# Nanobody against ribosomal protein uL23: what each replacement does

Target, large ribosomal subunit protein uL23 (Bacteroidota/Chlorobiota group; possibly one domain of it): MEILIKPIVTEKMTNQGEKFNRYGFLVNRKANKLQIKKAVEQLYGVNVESVNTINYGGKKKTRYTRSGVTTGRTAATKKAVVTLAKGETIDFYSNI

Starting nanobody (VHH): EVQLVESGGGLVQAGGSLRLSCVASGITLENRYNAWYRQPPGNERDWVATIGIDRINYADSVKGRFTVSRDNAKNTLYLQMNSLEPEDTATYYCWDTDNAIWGQGTLVTVSS

Predicted structure:
Amino acid sequence: MEILIKPIVTEKMTNQGEKFNRYGFLVNRKANKLQIKKAVEQLYGVNVESVNTINYGGKKKTRYTRSGVTTGRTAATKKAVVTLAKGETIDFYSNI
Amino acid sequence: EVQLVESGGGLVQAGGSLRLSCVASGITLENRYNAWYRQPPGNERDWVATIGIDRINYADSVKGRFTVSRDNAKNTLYLQMNSLEPEDTATYYCWDTDNAIWGQGTLVTVSS
């Protein structure tokens, strides 16, 4: 089971890394904080001070058709915000 | 679109060596985190090694025996595997930091 899916590299998250040593990751929905901490430390060679997770259940998509209302959901996701030990950083590839 | 294509796997006797290659297209591997994973038969995919910008990390089970490297001119990631053991038998996959796609993998079988 993959724990880390990919980093979240947005302007907001880049600022969080620079100011607070915080880095965002899209993670497996079944991953717990300890698994995420270990995976980040192994994969990126850093020490993780804390992990906060956020579960997103997906957004409802409502379609109005002649036959009625059809409801679906976007894929459920889990995000983690990882705080690194002081003096450590992760430099992800930029989309520039 | 990003593609990662692994090759170099095969059958080798215990104590032997193999060099795996992962050729990337659609992305440039230079200045990024790249990794090797492996999936032993009937088991989950496990992390093996990471090469980043300024650091390289290995799983404890392969440290000292495996070496990850990157050839930026060929946009290729390598895994040099020495002193192979039967427990190293697995399908090996490469990974890039923005990976949404895994290749087909390359099978390594280590016989005793």

uL23 is a protein of the large ribosomal subunit. Every structure and every binding outcome on this page is a computer prediction, not a measurement. Nanobody residues are numbered straight along the chain shown, not by an antibody scheme.

The site on the target combines the helix residues E41 to Y44, the loop residues G45 and V46, the N-terminal stretch from M1 to V9, and the tail from T89 to I96. It is largely greasy and aromatic, with a charge at E2 and exposed backbone around Y44.

In the starting model, binder Y33 (CDR1) packs on target Y44. Binder T50 (CDR2) packs on target L43 and hydrogen-bonds to its backbone, while I53 (CDR2) lies against target D91. Binder W95 (CDR3) also packs on L43. The framework contributes too: W47 covers target Q42 and L43, R45 forms a salt bridge with target E2, E44 hydrogen-bonds to the backbone of target M1, and W102 packs on E2.

"The parent" below means the best design so far, and each mutant is compared with it.

## 1. R55->T

The R55->T mutant is expected to be a far weaker binder than the starting design, which stays the parent. R55 sits in CDR2 and makes only light contact with target Y44, G45, V46 and T89. With threonine there, the model no longer places the binder with any confidence. Threonine is shorter and uncharged, which may matter, but such faint contacts do not explain so large a drop.

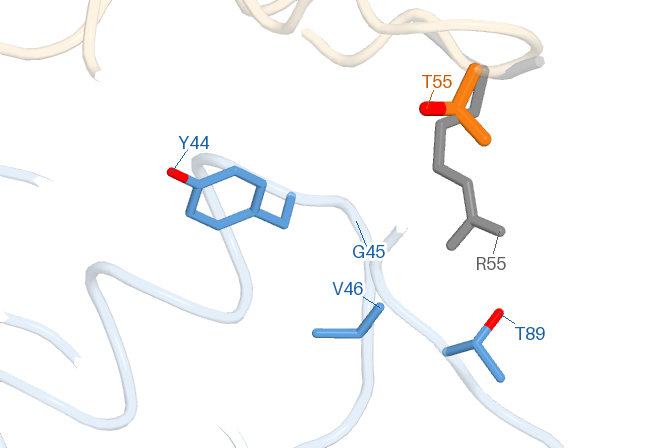
Close-up of R55->T laid onto the earlier design's pose, with the old side chain gray, the new one orange and target residues Y44, G45, V46 and T89 blue. The close-ups each come from a single predicted structure, whose polar contacts are dashed; a bond that most other predictions lack is treated as absent in the text.

## 2. N31->G/T97->P/D98->Y

This triple mutant is expected to be a stronger binder than the parent, and it becomes the new parent. In CDR1, N31 has no lasting contact, and G31 only grazes target Y93. In CDR3, P97 touches target I5, K6, P7, L43 and Y44 lightly, much as T97 did with fewer of them. The clearest change is at position 98: D98 merely brushes P7, whereas Y98 packs on target V9, F92 and Y93. An aromatic ring probably suits this greasy patch better than a charge, though the three replacements are not separated. Binder W102 loses its packing on target E2.

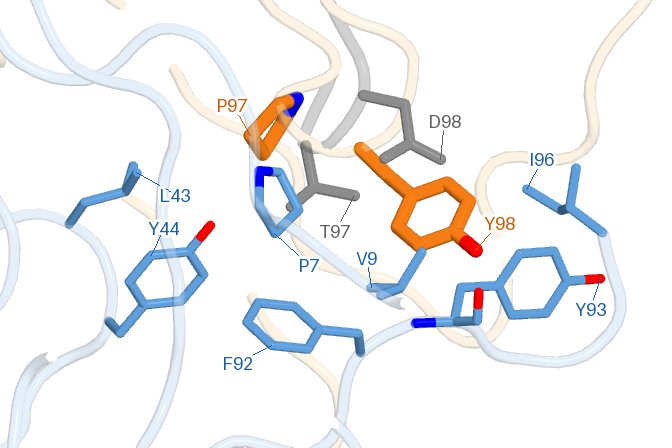
Close-up of T97->P and D98->Y, with target residues P7, V9, L43, Y44, F92, Y93 and I96.

## 3. G31->S/R32->N/Y33->S

Against the parent, this CDR1 mutant is expected to be a far weaker binder, so the parent is kept. Before the change, R32 packs on target Y93 and Y33 on target Y44, while G31 does little. Afterwards the predicted placement is unreliable, and no new contacts can be read from it. Two large side chains give way to small polar ones, which probably costs packing on the two target tyrosines. Which replacement does the damage is not resolved.

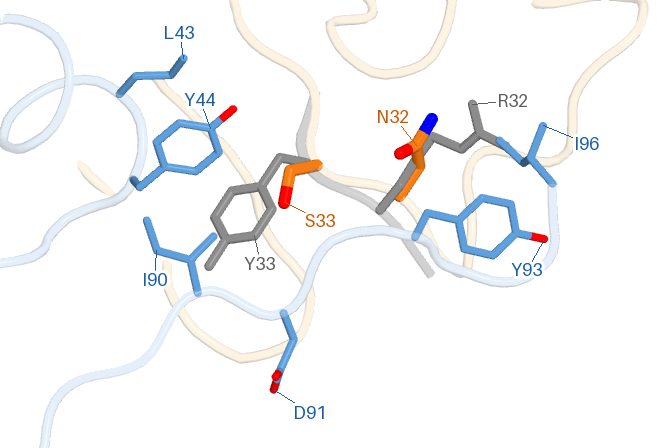
Close-up of R32->N and Y33->S laid onto the earlier design's pose, with target residues L43, Y44, I90, D91, Y93 and I96.

## 4. W95->M

The W95->M mutant is expected to be a stronger binder and takes over as the parent. W95, in CDR3, packs on target L43; M95 gives that up and only skims target I5. Elsewhere, binder P97 now packs on L43, and W102 regains its packing on target E2. The smaller methionine may let its neighbours settle better, an inference drawn from those gains rather than from anything M95 itself touches.

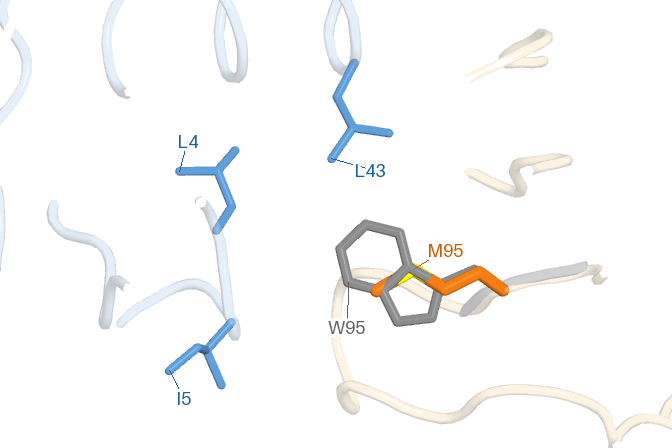
Close-up of W95->M, with target residues L4, I5 and L43.

## 5. R55->N

R55->N yields a mutant expected to be a far weaker binder, and the parent is unchanged. In this parent, the R55 side chain hydrogen-bonds to the backbone of target Y44 and G45 and packs on G45. Asparagine leaves the model without a dependable placement. It is polar, but it is shorter than arginine and carries no charge, so polarity alone is probably not enough here.

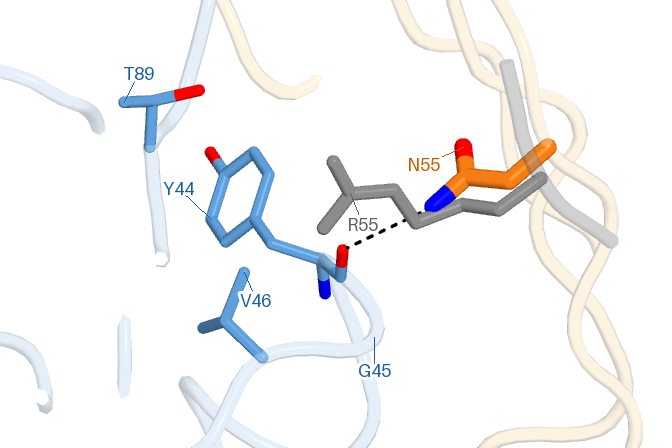
Close-up of R55->N, with target residues Y44, G45, V46 and T89.

## 6. R55->V

With R55->V, the mutant is again expected to be a far weaker binder than the parent, which carries on. The same arginine contacts are at stake: hydrogen bonds to the backbone of target Y44 and G45, and packing on G45. Valine cannot make side-chain hydrogen bonds, a likely part of the loss. The binder's position in the new model is too uncertain to show what replaces them.

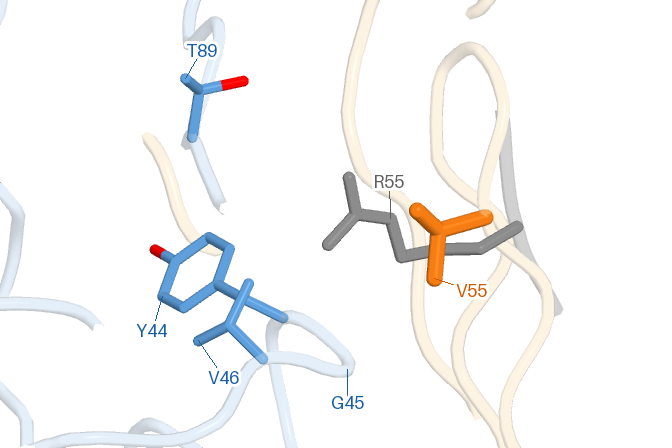
Close-up of R55->V, with target residues Y44, G45, V46 and T89.

## 7. G31->Q/Y33->F

The G31->Q/Y33->F mutant is expected to be a far weaker binder, so neither replacement is kept. In the parent, G31 pairs backbone to backbone with target S94, and Y33 packs on target Y44. Phenylalanine keeps the ring of tyrosine and loses only the hydroxyl, while glutamine adds a polar side chain to a bare glycine. The model finds no trustworthy arrangement for the pair, and the contacts do not say which change is responsible.

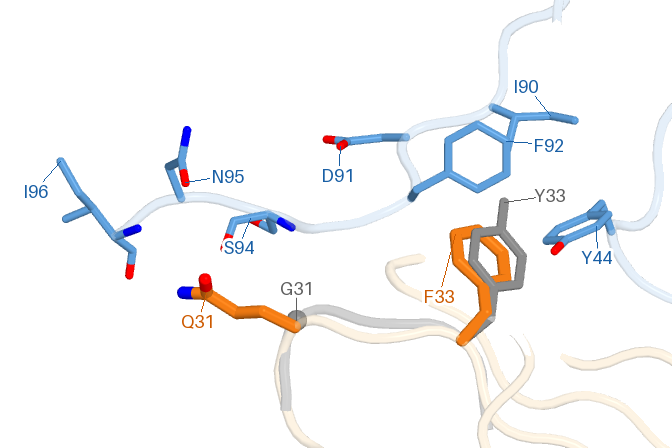
Close-up of G31->Q and Y33->F laid onto the earlier design's pose, with target residues Y44, I90, D91, F92, S94, N95 and I96.

## 8. G31->R

This mutant is expected to bind about as well as the parent, which is retained. G31 pairs through its backbone with target S94. R31 has no lasting contact with the target in the new model, so that pairing disappears, yet the prediction hardly moves. In this parent, then, the S94 pairing does not seem decisive.

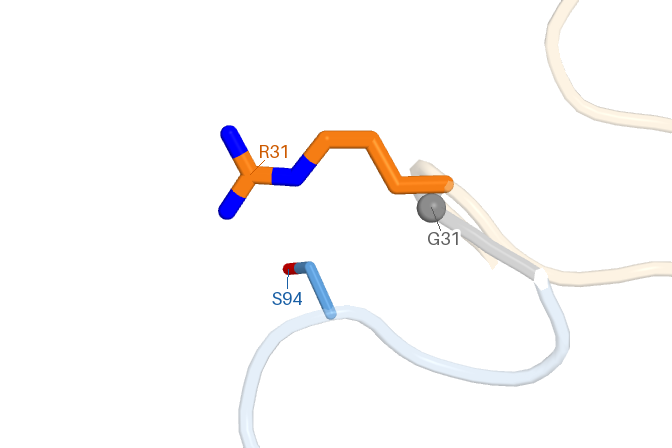
Close-up of G31->R, with target residue S94.

## 9. R55->M

The R55->M mutant is expected to be a far weaker binder, and the parent stands. Methionine is long and flexible but uncharged, and it cannot replace the side-chain hydrogen bonds that R55 makes to the backbone of target Y44 and G45. No confident complex emerges. Length without arginine's charge and hydrogen bonding is apparently insufficient.

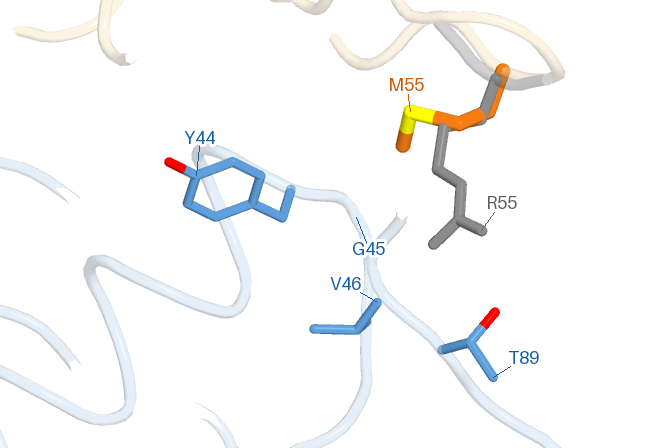
Close-up of R55->M laid onto the earlier design's pose, with target residues Y44, G45, V46 and T89.

## 10. Y33->R

Y33->R gives a mutant expected to be a far weaker binder than the parent, which remains in place. Here the replacement stands alone. Y33 packs on target Y44; arginine is large too, but it is charged and not aromatic. Losing the ring against Y44 is the likely cost, although the new placement is too unsure to show where R33 goes.

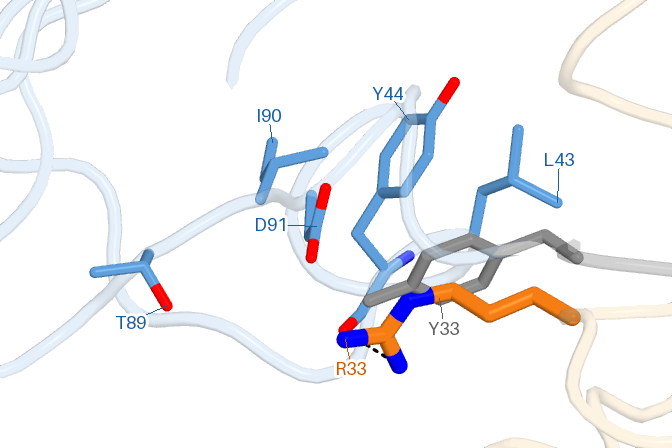
Close-up of Y33->R, with target residues L43, Y44, T89, I90 and D91.

## 11. Y33->S/Y98->P

The Y33->S/Y98->P mutant is expected to be a far weaker binder, and the parent is kept. Two aromatic side chains go at once: Y33, which packs on target Y44, and Y98, which packs on target V9 and F92. Neither serine nor proline offers a ring, a plausible reason why the model loses its grip on the binding arrangement. The two effects cannot be told apart.

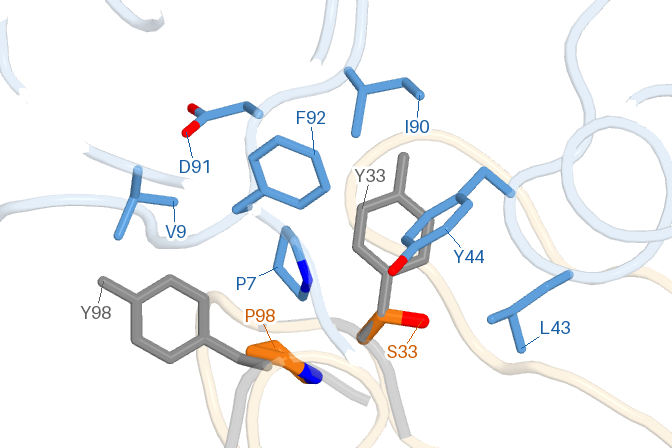
Close-up of Y33->S and Y98->P laid onto the earlier design's pose, with target residues P7, V9, L43, Y44, I90, D91 and F92.

## 12. R32->I/I53->P

This double mutant is expected to be a stronger binder and becomes the parent. I32 still packs on target Y93, as R32 did, so a greasy side chain seems acceptable there. P53 touches target D91 and S94 more lightly than I53. Binder R55 gains a hydrogen bond to the backbone of target T89 and loses the one to G45, while E44 no longer packs on target M1. These mixed changes do not show which replacement helps.

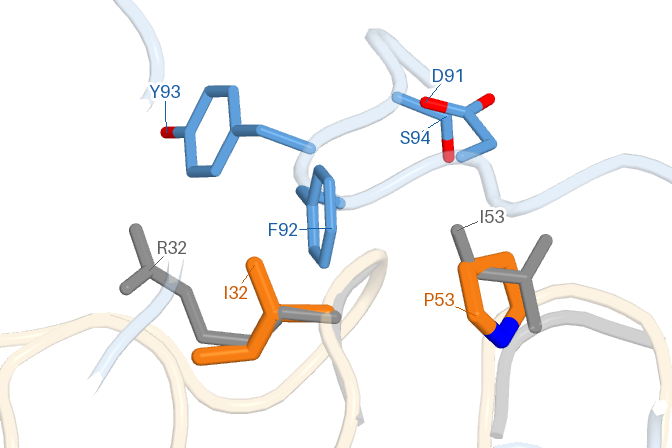
Close-up of R32->I and I53->P, with target residues D91, F92, Y93 and S94.

## 13. Y98->E

The Y98->E mutant is expected to be a far weaker binder, so Y98 stays. Tyrosine packs on target P7, V9 and F92; glutamate keeps P7 and F92 but gives up V9. Binder E44 and A100 even gain packing, on target M1 and K6. Contacts alone therefore do not account for the size of the fall, but a negative charge beside greasy residues is a likely contributor.

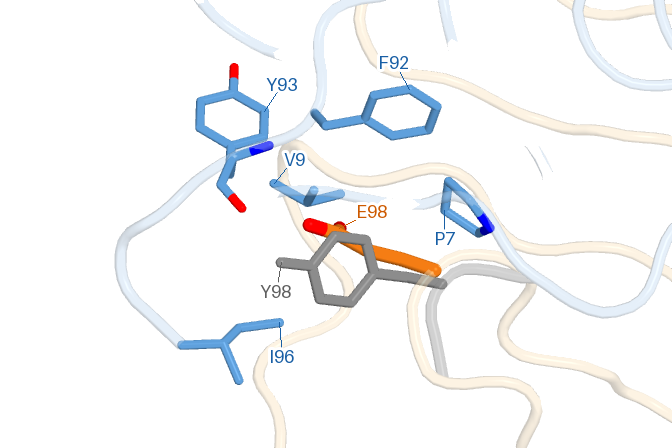
Close-up of Y98->E, with target residues P7, V9, F92, Y93 and I96.

## 14. Y33->I/A35->F/Y98->N

This triple mutant is expected to be a far weaker binder, and the parent is unchanged. Y33 packs on target Y44 and I90, A35 lightly touches L43, and Y98 packs on P7, V9 and F92. Isoleucine is greasy but has no ring, phenylalanine is much bulkier than alanine, and asparagine is small and polar. The predicted complex is no longer reliable, and the blame cannot be divided among the three.

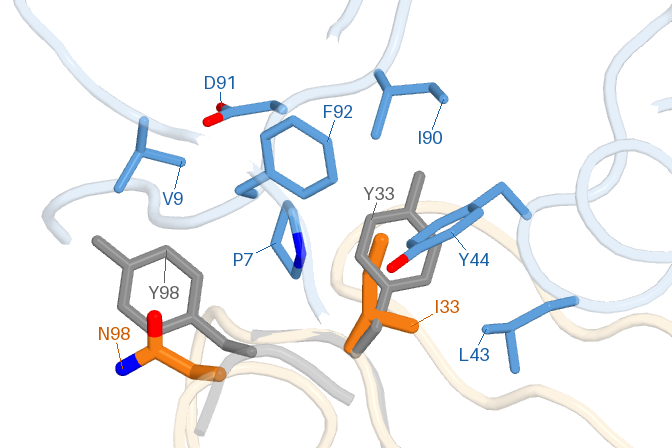
Close-up of Y33->I and Y98->N laid onto the earlier design's pose, with target residues P7, V9, L43, Y44, I90, D91 and F92.

## 15. G31->R

In the parent that now carries I32 and P53, the G31->R mutant is expected to be a stronger binder, and it becomes the new parent. G31 already hydrogen-bonds to target S94 through its backbone. R31 keeps the backbone pairing, adds a side-chain hydrogen bond to the backbone of S94, and packs on target Y93. These added contacts probably explain the gain. The same replacement in section 8 shows no lasting contact, so its value appears to depend on the surrounding design.

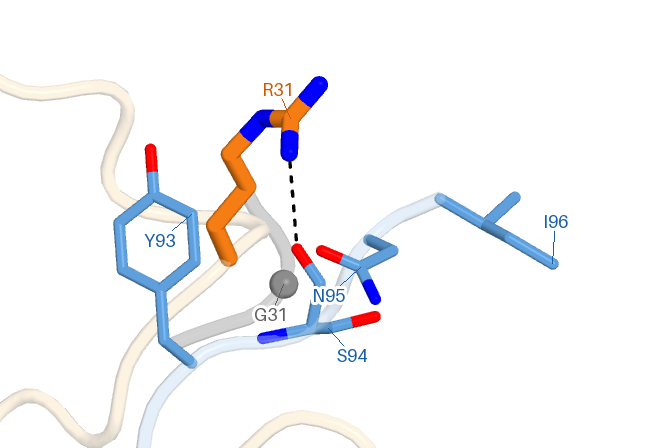
Close-up of G31->R, with target residues Y93, S94, N95 and I96.

## 16. P97->F

The P97->F mutant is expected to be a weaker binder than the parent, which is kept. P97 packs on target L43 alone, whereas F97 packs on L4, I5, K6, P7, F25, L43 and Y44. The wider contact does not explain the poorer prediction; a cost elsewhere is possible, but the contacts do not reveal one.

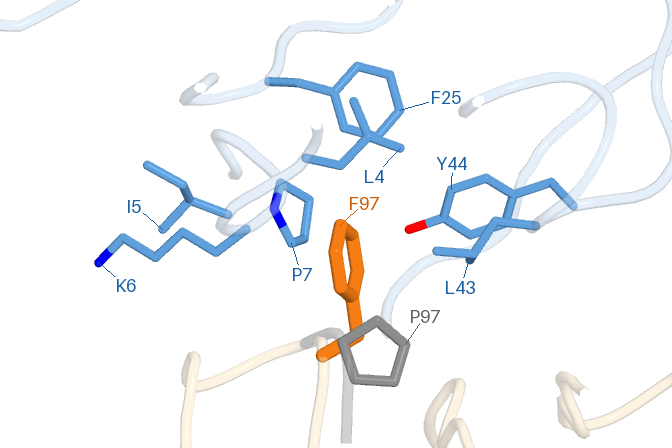
Close-up of P97->F, with target residues L4, I5, K6, P7, F25, L43 and Y44.

## The best design

The overall best is the mutant from section 15, expected to be a far stronger binder than the starting design: EVQLVESGGGLVQAGGSLRLSCVASGITLERIYNAWYRQPPGNERDWVATIGPDRINYADSVKGRFTVSRDNAKNTLYLQMNSLEPEDTATYYCMDPYNAIWGQGTLVTVSS

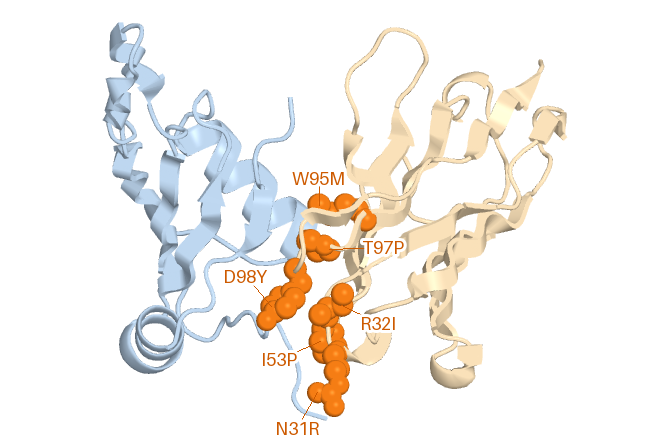
The whole final complex, with the target pale blue, the binder pale orange and the side chains that differ from the start shown as orange spheres.

## What this target wants from a binder

The predictions favor an aromatic side chain at binder position 33, against target Y44 and I90. Arginine fails there on its own; serine, phenylalanine and isoleucine fail only in combinations, so whether the tyrosine hydroxyl matters stays open. At position 55 they favor arginine, whose side chain reaches the backbone around target Y44. Threonine, asparagine, valine and methionine all do far worse, so shorter or uncharged replacements are best avoided.

Tyrosine also looks best at position 98, beside target V9, F92 and Y93. Glutamate is poor there by itself, and proline and asparagine are poor in company. At 97, compact proline against target L43 is preferred to phenylalanine, and at 95 methionine is preferred to tryptophan: more contact is not automatically better.

Near target Y93 and S94, the favored set is R31, I32 and P53, though the last two are tested only together and R31 helps only once they are present. The framework contacts, including R45 with target E2 and W47 with target Q42 and L43, persist in the final model. They are never varied, so keeping them is a sensible default rather than a tested lesson.